The binder covers a mostly helical surface of a core-binding (CB) domain-containing protein from Parabacteroides. Serines and asparagines fill much of this surface, alongside a few hydrophobic side chains and several positively charged arginines.

Target sequence: MRNKDFCILMLEQEKQKRSNGDESTADLYRATRNHFATFVRERGKSGLLGDVTQDVVQEFIRYLKGKKLRVNSVNSYISNLRAMYNRACRGWKGRPEERPFEGMQLQR

The starting design is a 74-residue minibinder that meets the target mainly through its second and third helices.

Starting sequence: MSEEELKAFLEELGELTEKYGEYEKNGEELTEDFTEEDLDRYDNLSDEFLVLYPHLDEDDDPAVQAAFDALNAV

Predicted complex (target, then binder):
């Protein structure tokens, strides 16, 4: 059984938006992907779509909060990660039942 | 964007977000009330919203705050 690397799936979404001329959207996708890729590498995470659990998302939120980011940039990256995750899972029959973004609270 | 344009945008996004939530909970099944065109429209409007409002504070329009919360609930 196989699931795909989430960062590769995010890059595919980014490329599609950029090819359609949606440069601002593509830039946000790229920034989100870069942060997640760095997190995965630095924290030794699997990176596979099916391994993006609620615990991984919470660790990623804490990872972003530890960086010197603008107050609500964390919210933007997490909201975008959620959207890209949902699109990446669309139609995947082997999708885990766990909803990794459920119950998430974003600081305002 | 005008006040009337923003109101229309947020109303459409809100309606699509609710329907998307049902679509996802119901096994990603398209219906007459939520078609493939509606799903594409939802994806585009949610992307546009996140570009326009990359963060939120207490002074933002309550309708914008509600839209952000709705997007993150689905």
């Amino acid at each position: 059984m196989r699931n795909k690397d989430f960062c590769i799936l995010m890059l595919e979404q980014e490329k599609q938006k950029r090819s359609n001329g949606d440069e601002s959207t593509a830039d946000l996708y790229r920034a989100t992907r870069n942060h997640f890729a760095t997190f995965v590498r630095e924290r030794g995470k699997s990176g596979l779509l099916g391994d993006v659990t609620q615990d991984v998302v919470q660790e990623f939120i804490r990872y972003l909060k530890g960086k010197k980011l603008r107050v609500n940039s964390v919210n933007s990256y997490i909201s975008n990660l959620r959207a890209m995750y949902n699109r990446a899972c669309r139609g995947w029959k082997g999708r885990p039942e766990e909803r990794p973004f459920e119950g998430m609270q974003l600081q305002r | 964007m005008s006040e009337e344009e923003l109101k229309a945008f947020l109303e459409e996004l809100g309606e699509l977000t609710e329907k998307y939530g049902e679509y996802e909970k119901n096994g990603e099944e398209l219906t007459e009330d939520f078609t493939e065109e509606d799903l594409d429209r939802y994806d585009n409007l949610s992307d546009e919203f996140l570009v326009l409002y990359p963060h939120l504070d207490e002074d933002d329009d309550p309708a914008v705050q509600a839209a952000f919360d709705a997007l993150n609930a689905v």

In each round, a script edits the working design, meaning the best binder so far. Edits always refer to binder positions, and they carry forward only where stated. All structures and effects on binding are computed, not measured, so they may be mistaken.

## Round 1: Positions 24 and 50

What happens with p.Glu24Leu and p.Leu50Phe? The pair is predicted to be harmful. In binder helix 1, uncharged leucine gives up glutamate's salt bridges to target Arg95 and Arg99. In helix 2, phenylalanine still rests against target Ser79 but loses Asn80. Either edit could be responsible.

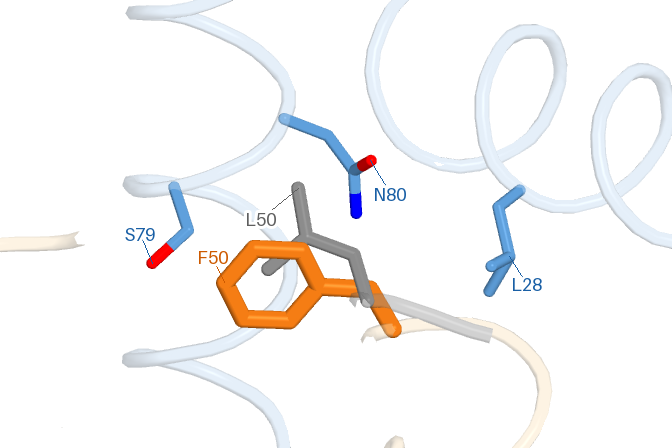
The p.Leu50Phe edit, with the old side chain gray, the new one orange, and target Leu28, Ser79 and Asn80 blue. Dashes in these pictures mark polar contacts in a single prediction; the text goes by what most predictions agree on, which may be fewer bonds.

## Round 2: Positions 24 and 72

How do p.Glu24Met and p.Asn72Met fare? The modelled interaction gets stronger, and both edits are kept. In helix 3, binder Met72 gives up a hydrogen bond to target Ser79 but reaches Leu106 as well as Ser79 and Met104. A longer, flexible side chain may suit this partly hydrophobic patch, though neither edit is tested alone. Binder Met24 loses the salt bridges to target Arg95 and Arg99, so these appear dispensable.

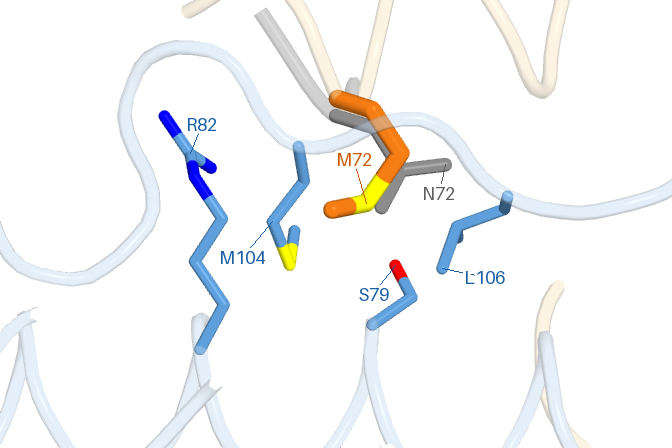
The p.Asn72Met edit beside target Ser79, Arg82, Met104 and Leu106.

## Round 3: Positions 50 and 68

What follows from p.Leu50Phe with p.Phe68Tyr? By the model, this design is far less likely to bind. Binder Phe50 again loses target Asn80, while Tyr68, which adds a hydroxyl in binder helix 3, keeps target Leu106 but loses Asn75. The extra bulk may keep the helices from sitting closely against the target.

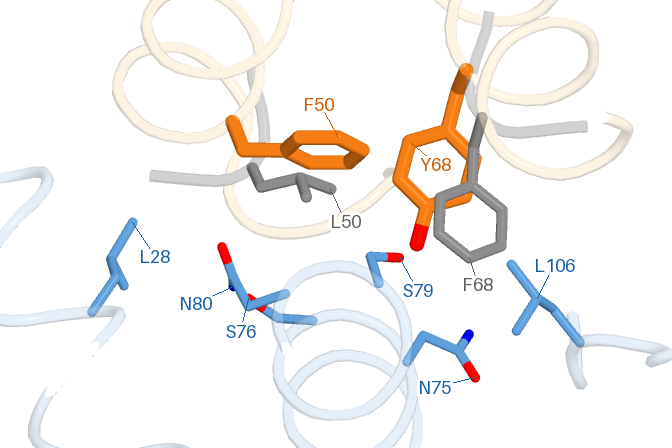
The p.Leu50Phe and p.Phe68Tyr edits near target Asn75, Ser79, Asn80 and Leu106.

## Round 4: Position 61

Does the loop edit p.Asp61Ser matter? It is predicted to be very harmful. Neither side chain has a lasting contact with the target, so local contacts do not explain the result. Farther away, hydrogen bonds from binder Asn44 to target Lys17 and from binder Leu50 to target Ser76 disappear, suggesting an indirect effect.

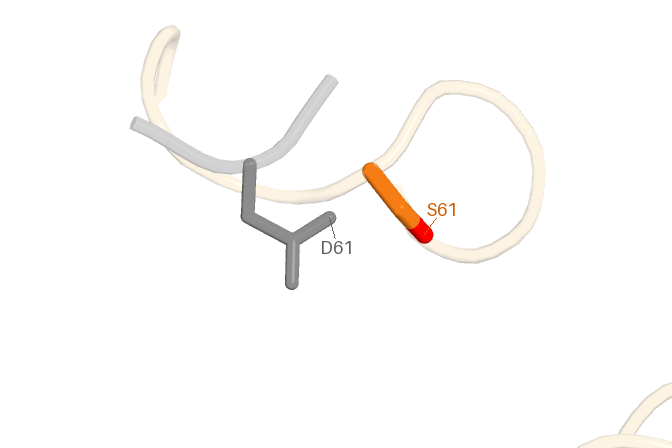
The p.Asp61Ser edit, with no target residue near enough to draw.

## Round 5: Position 74

What does p.Val74Ala do at the binder's tail? The edit is predicted to be helpful and joins the working design. Valine only grazes target Arg82, whereas alanine hydrogen-bonds to it through the binder backbone. The smaller side chain may let the chain end approach more closely.

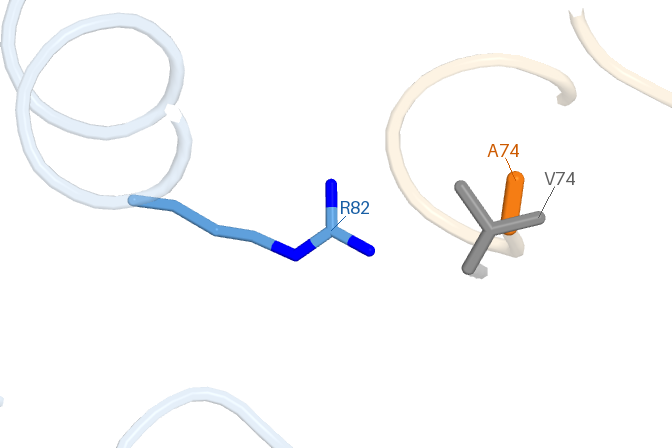
The p.Val74Ala edit next to target Arg82.

## Round 6: Position 39

How does helix 2 respond to p.Leu39Trp? The modelled interaction gets much weaker. Leucine lies against target Arg90, and tryptophan touches Arg87 as well. However, binder Asp43 loses its salt bridge to target Arg90, and binder Ala74 its hydrogen bond to target Arg82. The large ring may gain contact at the cost of a neighbouring charge pair.

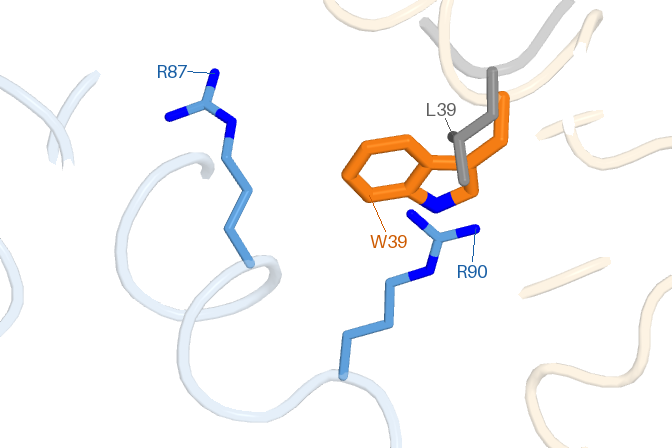
The p.Leu39Trp edit with target Arg87 and Arg90.

## Round 7: Position 39

What about p.Leu39Ile? The design is less likely to bind, by the model. Isoleucine matches leucine in size but branches closer to the backbone, and it scarcely reaches target Arg90. The salt bridge from binder Asp43 to that arginine goes again, suggesting that shape matters here as well as size.

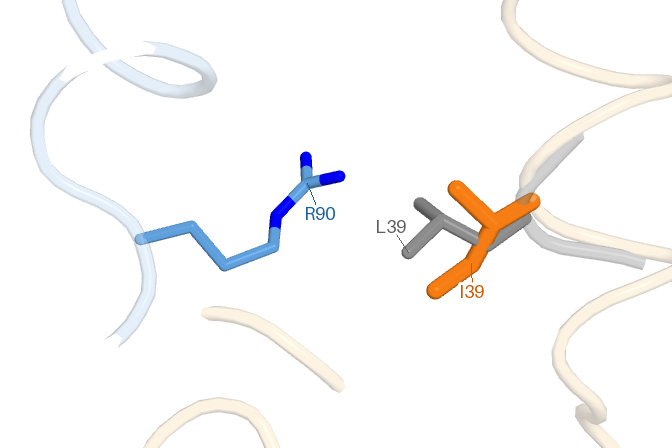
The p.Leu39Ile edit beside target Arg90.

## Round 8: Positions 54 and 56

What comes of p.Pro54Lys and p.Leu56Asn? By the model, binding becomes more likely, and both edits carry forward. In helix 2, binder Lys54 keeps proline's contacts with target Ser73 and Ser76, exchanges Asn72 for Tyr77, and hydrogen-bonds through its backbone to Arg70. Unlike proline, lysine has a backbone NH and a long, mobile side chain, which may help this segment settle.

Binder Tyr53 gains a hydrogen bond to target Asn75, although binder Ala74 loses its bond to target Arg82. In the binder loop, Asn56 only brushes target Asn72, but its share of the gain is unknown.

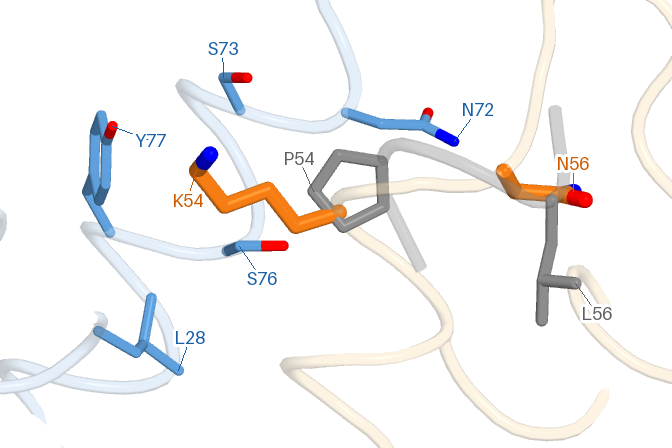
The p.Pro54Lys and p.Leu56Asn edits near target Asn72, Ser73, Ser76 and Tyr77.

## Round 9: Positions 47 and 51

What is the effect of p.Asp47Gln and p.Val51Gln in helix 2? Together they are predicted to be very harmful. Binder Gln47 stays against target Thr25 and Tyr29, but loses aspartate's salt bridges to Lys17 and Arg87 and its hydrogen bond to Tyr29. Binder Gln51 retains valine's contacts with target Ser24 and Leu28, making the missing charge the likelier cause.

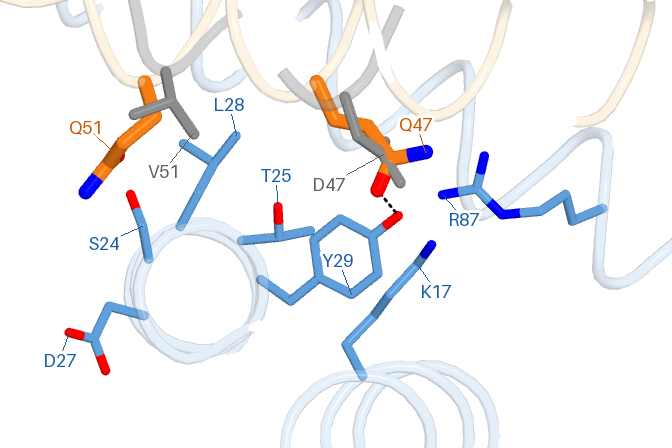
The p.Asp47Gln and p.Val51Gln edits among target Lys17, Ser24, Thr25, Leu28, Tyr29 and Arg87.

## Round 10: Positions 43 and 71

How does the design take p.Asp43Ile and p.Leu71Phe? Its modelled interaction becomes far weaker. Isoleucine in helix 2 touches target Arg87 but cannot replace aspartate's salt bridges to Arg87 and Arg90. Binder Asp47 loses its bridge to target Arg87 too. In helix 3, phenylalanine lacks leucine's backbone hydrogen bond to target Arg82, so both sites may contribute.

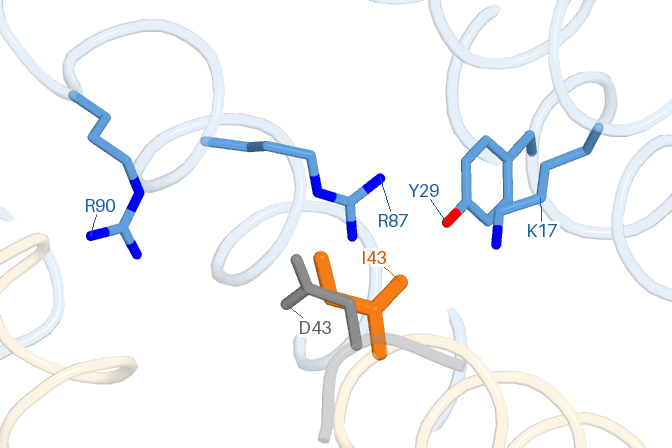
The p.Asp43Ile edit with target Lys17, Tyr29, Arg87 and Arg90.

## Round 11: Positions 54 and 71

Where do p.Lys54Tyr and p.Leu71Asp lead? They leave the design much less likely to bind, by the model. Binder Asp71 adds a salt bridge to target Arg82 and a hydrogen bond to Ser79, while binder Tyr54 reaches target Leu28 but loses Arg70. Binder Leu50 and Tyr53 also lose backbone hydrogen bonds to the target. The new contacts may not make up for a disturbed helix 2.

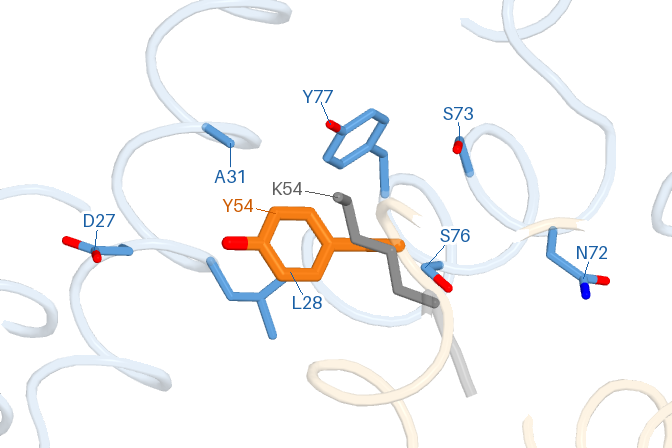
The p.Lys54Tyr edit near target Leu28, Ser73, Ser76 and Tyr77.

## Round 12: Position 69

What does p.Asp69Trp change in helix 3? It is predicted to be harmless, with no clear gain, and is not kept. A salt bridge to target Arg108 gives way to packing against Leu106, Gln107 and Arg108. The broad ring may roughly repay the lost charge pair.

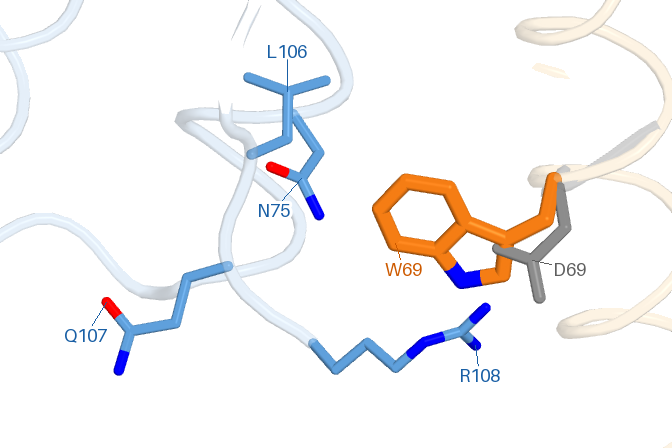
The p.Asp69Trp edit beside target Leu106, Gln107 and Arg108.

## Round 13: Positions 50 and 72

What if p.Leu50Ser accompanies p.Met72Phe? The modelled interaction weakens sharply. Binder Ser50 keeps the backbone hydrogen bond to target Ser76 but seems too short to pack against Ser79 and Asn80 as leucine does. Binder Phe72, stiffer than methionine, gains target Asn75 but loses Arg82 and Met104. The two effects cannot be separated.

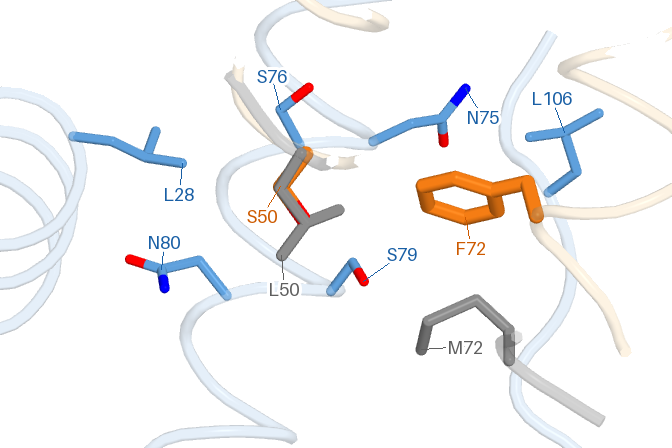
The p.Leu50Ser and p.Met72Phe edits near target Ser76, Ser79, Asn80 and Leu106, with the old binder laid onto the new pose.

## Round 14: Position 28

How does the charge reversal p.Glu28Lys play out? The modelled interaction stays about the same, and the working design keeps glutamate. This loop position loses its salt bridge to target Arg95 and finds no steady replacement. That charge pair apparently contributes little, perhaps because loop residues can turn toward water.

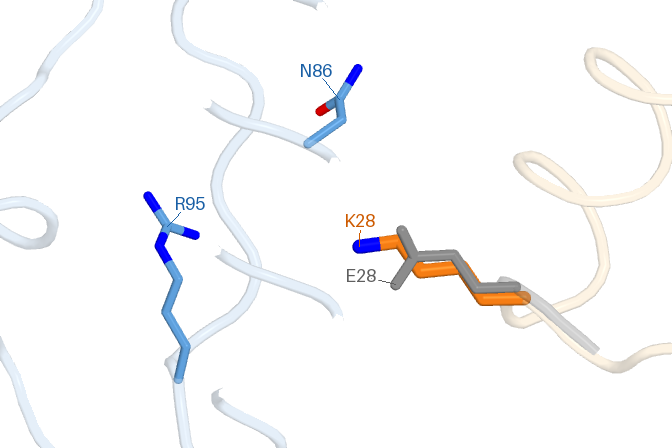
The p.Glu28Lys edit with target Asn86 and Arg95.

## Round 15: Position 72

What results from p.Met72Gln? The design is about as likely to bind, by the model, so methionine stays. Glutamine loses target Met104 but keeps Leu106 and the backbone hydrogen bond to Arg82, while its amide bonds to Ser79. Length and flexibility may matter more here than hydrophobicity.

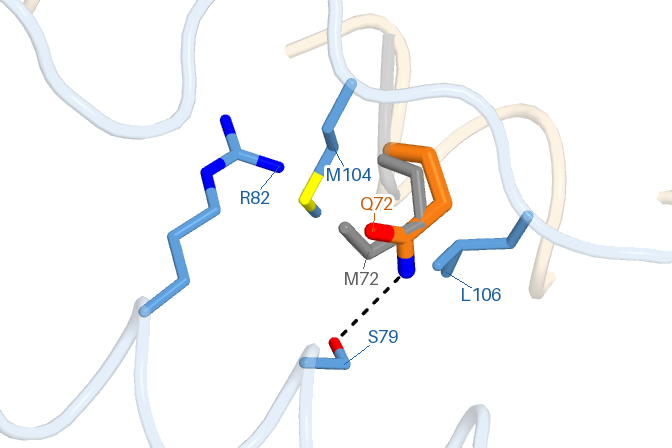
The p.Met72Gln edit among target Ser79, Arg82, Met104 and Leu106.

## Round 16: Positions 53 and 54

How do the adjacent edits p.Tyr53His and p.Lys54Asn perform? They are predicted to be highly harmful. The smaller histidine loses tyrosine's hydrogen bonds and close packing with target Asn72 and Asn75. Binder Asn54 hydrogen-bonds to target Ser73 but gives up Arg70 and Tyr77. The shorter pair may cover too little of this polar stretch.

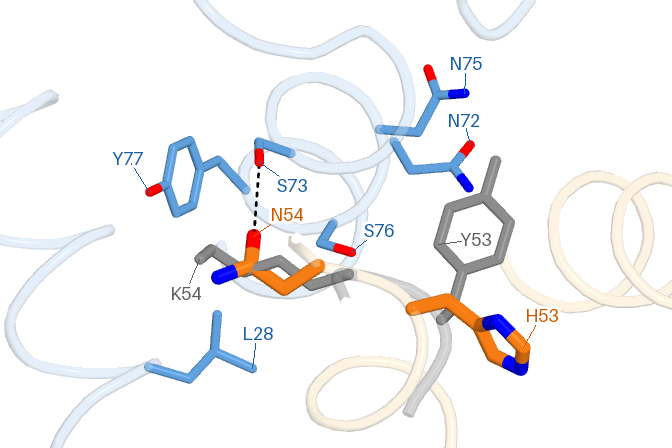
The p.Tyr53His and p.Lys54Asn edits near target Asn72, Ser73, Asn75 and Tyr77.

## Round 17: Positions 50 and 54

What happens when p.Leu50Pro joins p.Lys54Asn? Binding becomes far less likely, by the model. Binder Pro50 touches target Leu28, Ser76 and Ser79 but loses Asn80, and binder Asn54 again misses target Tyr77. Proline cannot donate the backbone hydrogen bond that a helix normally uses, so it may also strain helix 2.

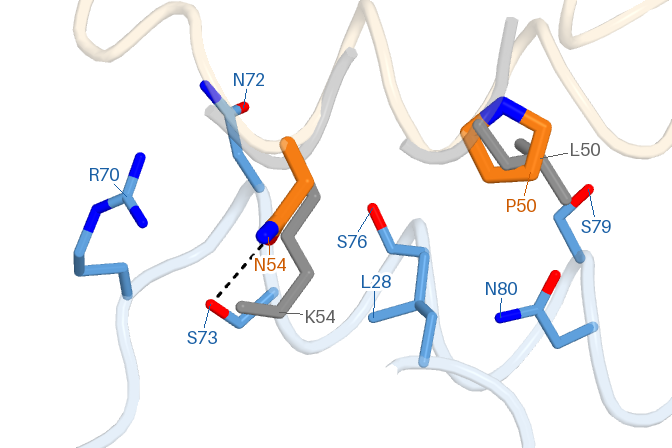
The p.Leu50Pro and p.Lys54Asn edits with target Leu28, Arg70, Ser73, Ser76, Ser79 and Asn80.

## Round 18: Positions 50 and 54

What about p.Leu50Phe with p.Lys54Ala? The modelled interaction is much weaker. Binder Phe50 once more loses target Asn80, while binder Ala54 bonds through its backbone to target Ser76 but lacks lysine's contacts with Arg70, Ser73 and Tyr77. A poorly fitting ring, a methyl group with little reach, or both could account for this.

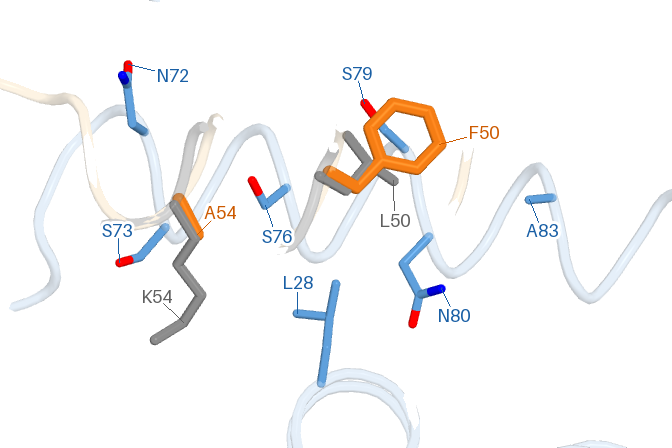
The p.Leu50Phe and p.Lys54Ala edits beside target Ser73, Ser76, Ser79 and Asn80.

## Round 19: Positions 39 and 47

What do p.Leu39Glu and p.Asp47Trp bring? The combination is predicted to be very harmful. Binder Glu39 forms salt bridges to target Arg87 and Arg90, but binder Asp43 loses its own to Arg90. Binder Trp47 abandons all of aspartate's partners for target Ser24 and Leu28. An acid at position 39 apparently cannot make up for the disrupted network.

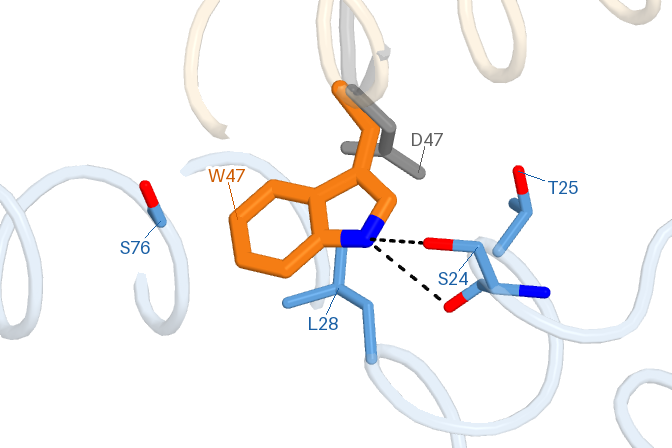
The p.Asp47Trp edit near target Ser24, Thr25, Leu28 and Ser76, with the old binder laid onto the new pose.

## What the predictions favor

The best design overall is the working design from round 8, carrying p.Glu24Met, p.Pro54Lys, p.Leu56Asn, p.Asn72Met and p.Val74Ala. By the model, it is far more likely to bind than the starting design, and its interface is predicted with confidence.

Final sequence: MSEEELKAFLEELGELTEKYGEYMKNGEELTEDFTEEDLDRYDNLSDEFLVLYKHNDEDDDPAVQAAFDALMAA

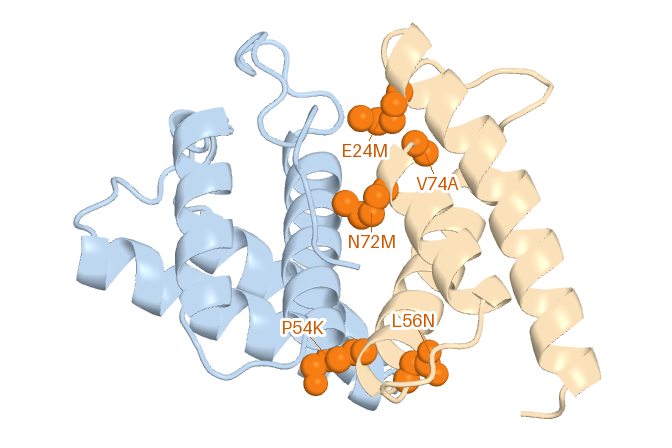
The final complex, with the target pale blue, the binder pale orange and side chains that differ from the start as orange spheres.

The predictions favor aspartates at binder positions 43 and 47, facing target Lys17, Arg87 and Arg90, with leucine beside them at binder position 39. Every variant that loses the bridge from binder Asp43 to target Arg90 fares worse. Salt bridges from binder positions 24, 28 and 69 to the target's loop arginines appear dispensable or replaceable.

Farther along binder helix 2, they favor a medium-sized aliphatic Leu50 against target Ser79 and Asn80, a polar aromatic Tyr53 against target Asn72 and Asn75, and a long Lys54 reaching target Tyr77. These preferences all rest on paired edits, although every replacement of binder Leu50 loses target Asn80 and accompanies a weaker modelled interaction. In binder helix 3, the favored pattern retains Phe68 and Leu71 and places a flexible methionine or glutamine at 72, near target Leu106, followed by a small alanine at binder position 74.

The predictions argue against neutralizing the central aspartates, putting a bulky or beta-branched residue at binder position 39, or changing the size and shape of binder Leu50. They also favor keeping binder Asp61, a reminder that a residue with no steady target contact is not necessarily free to change.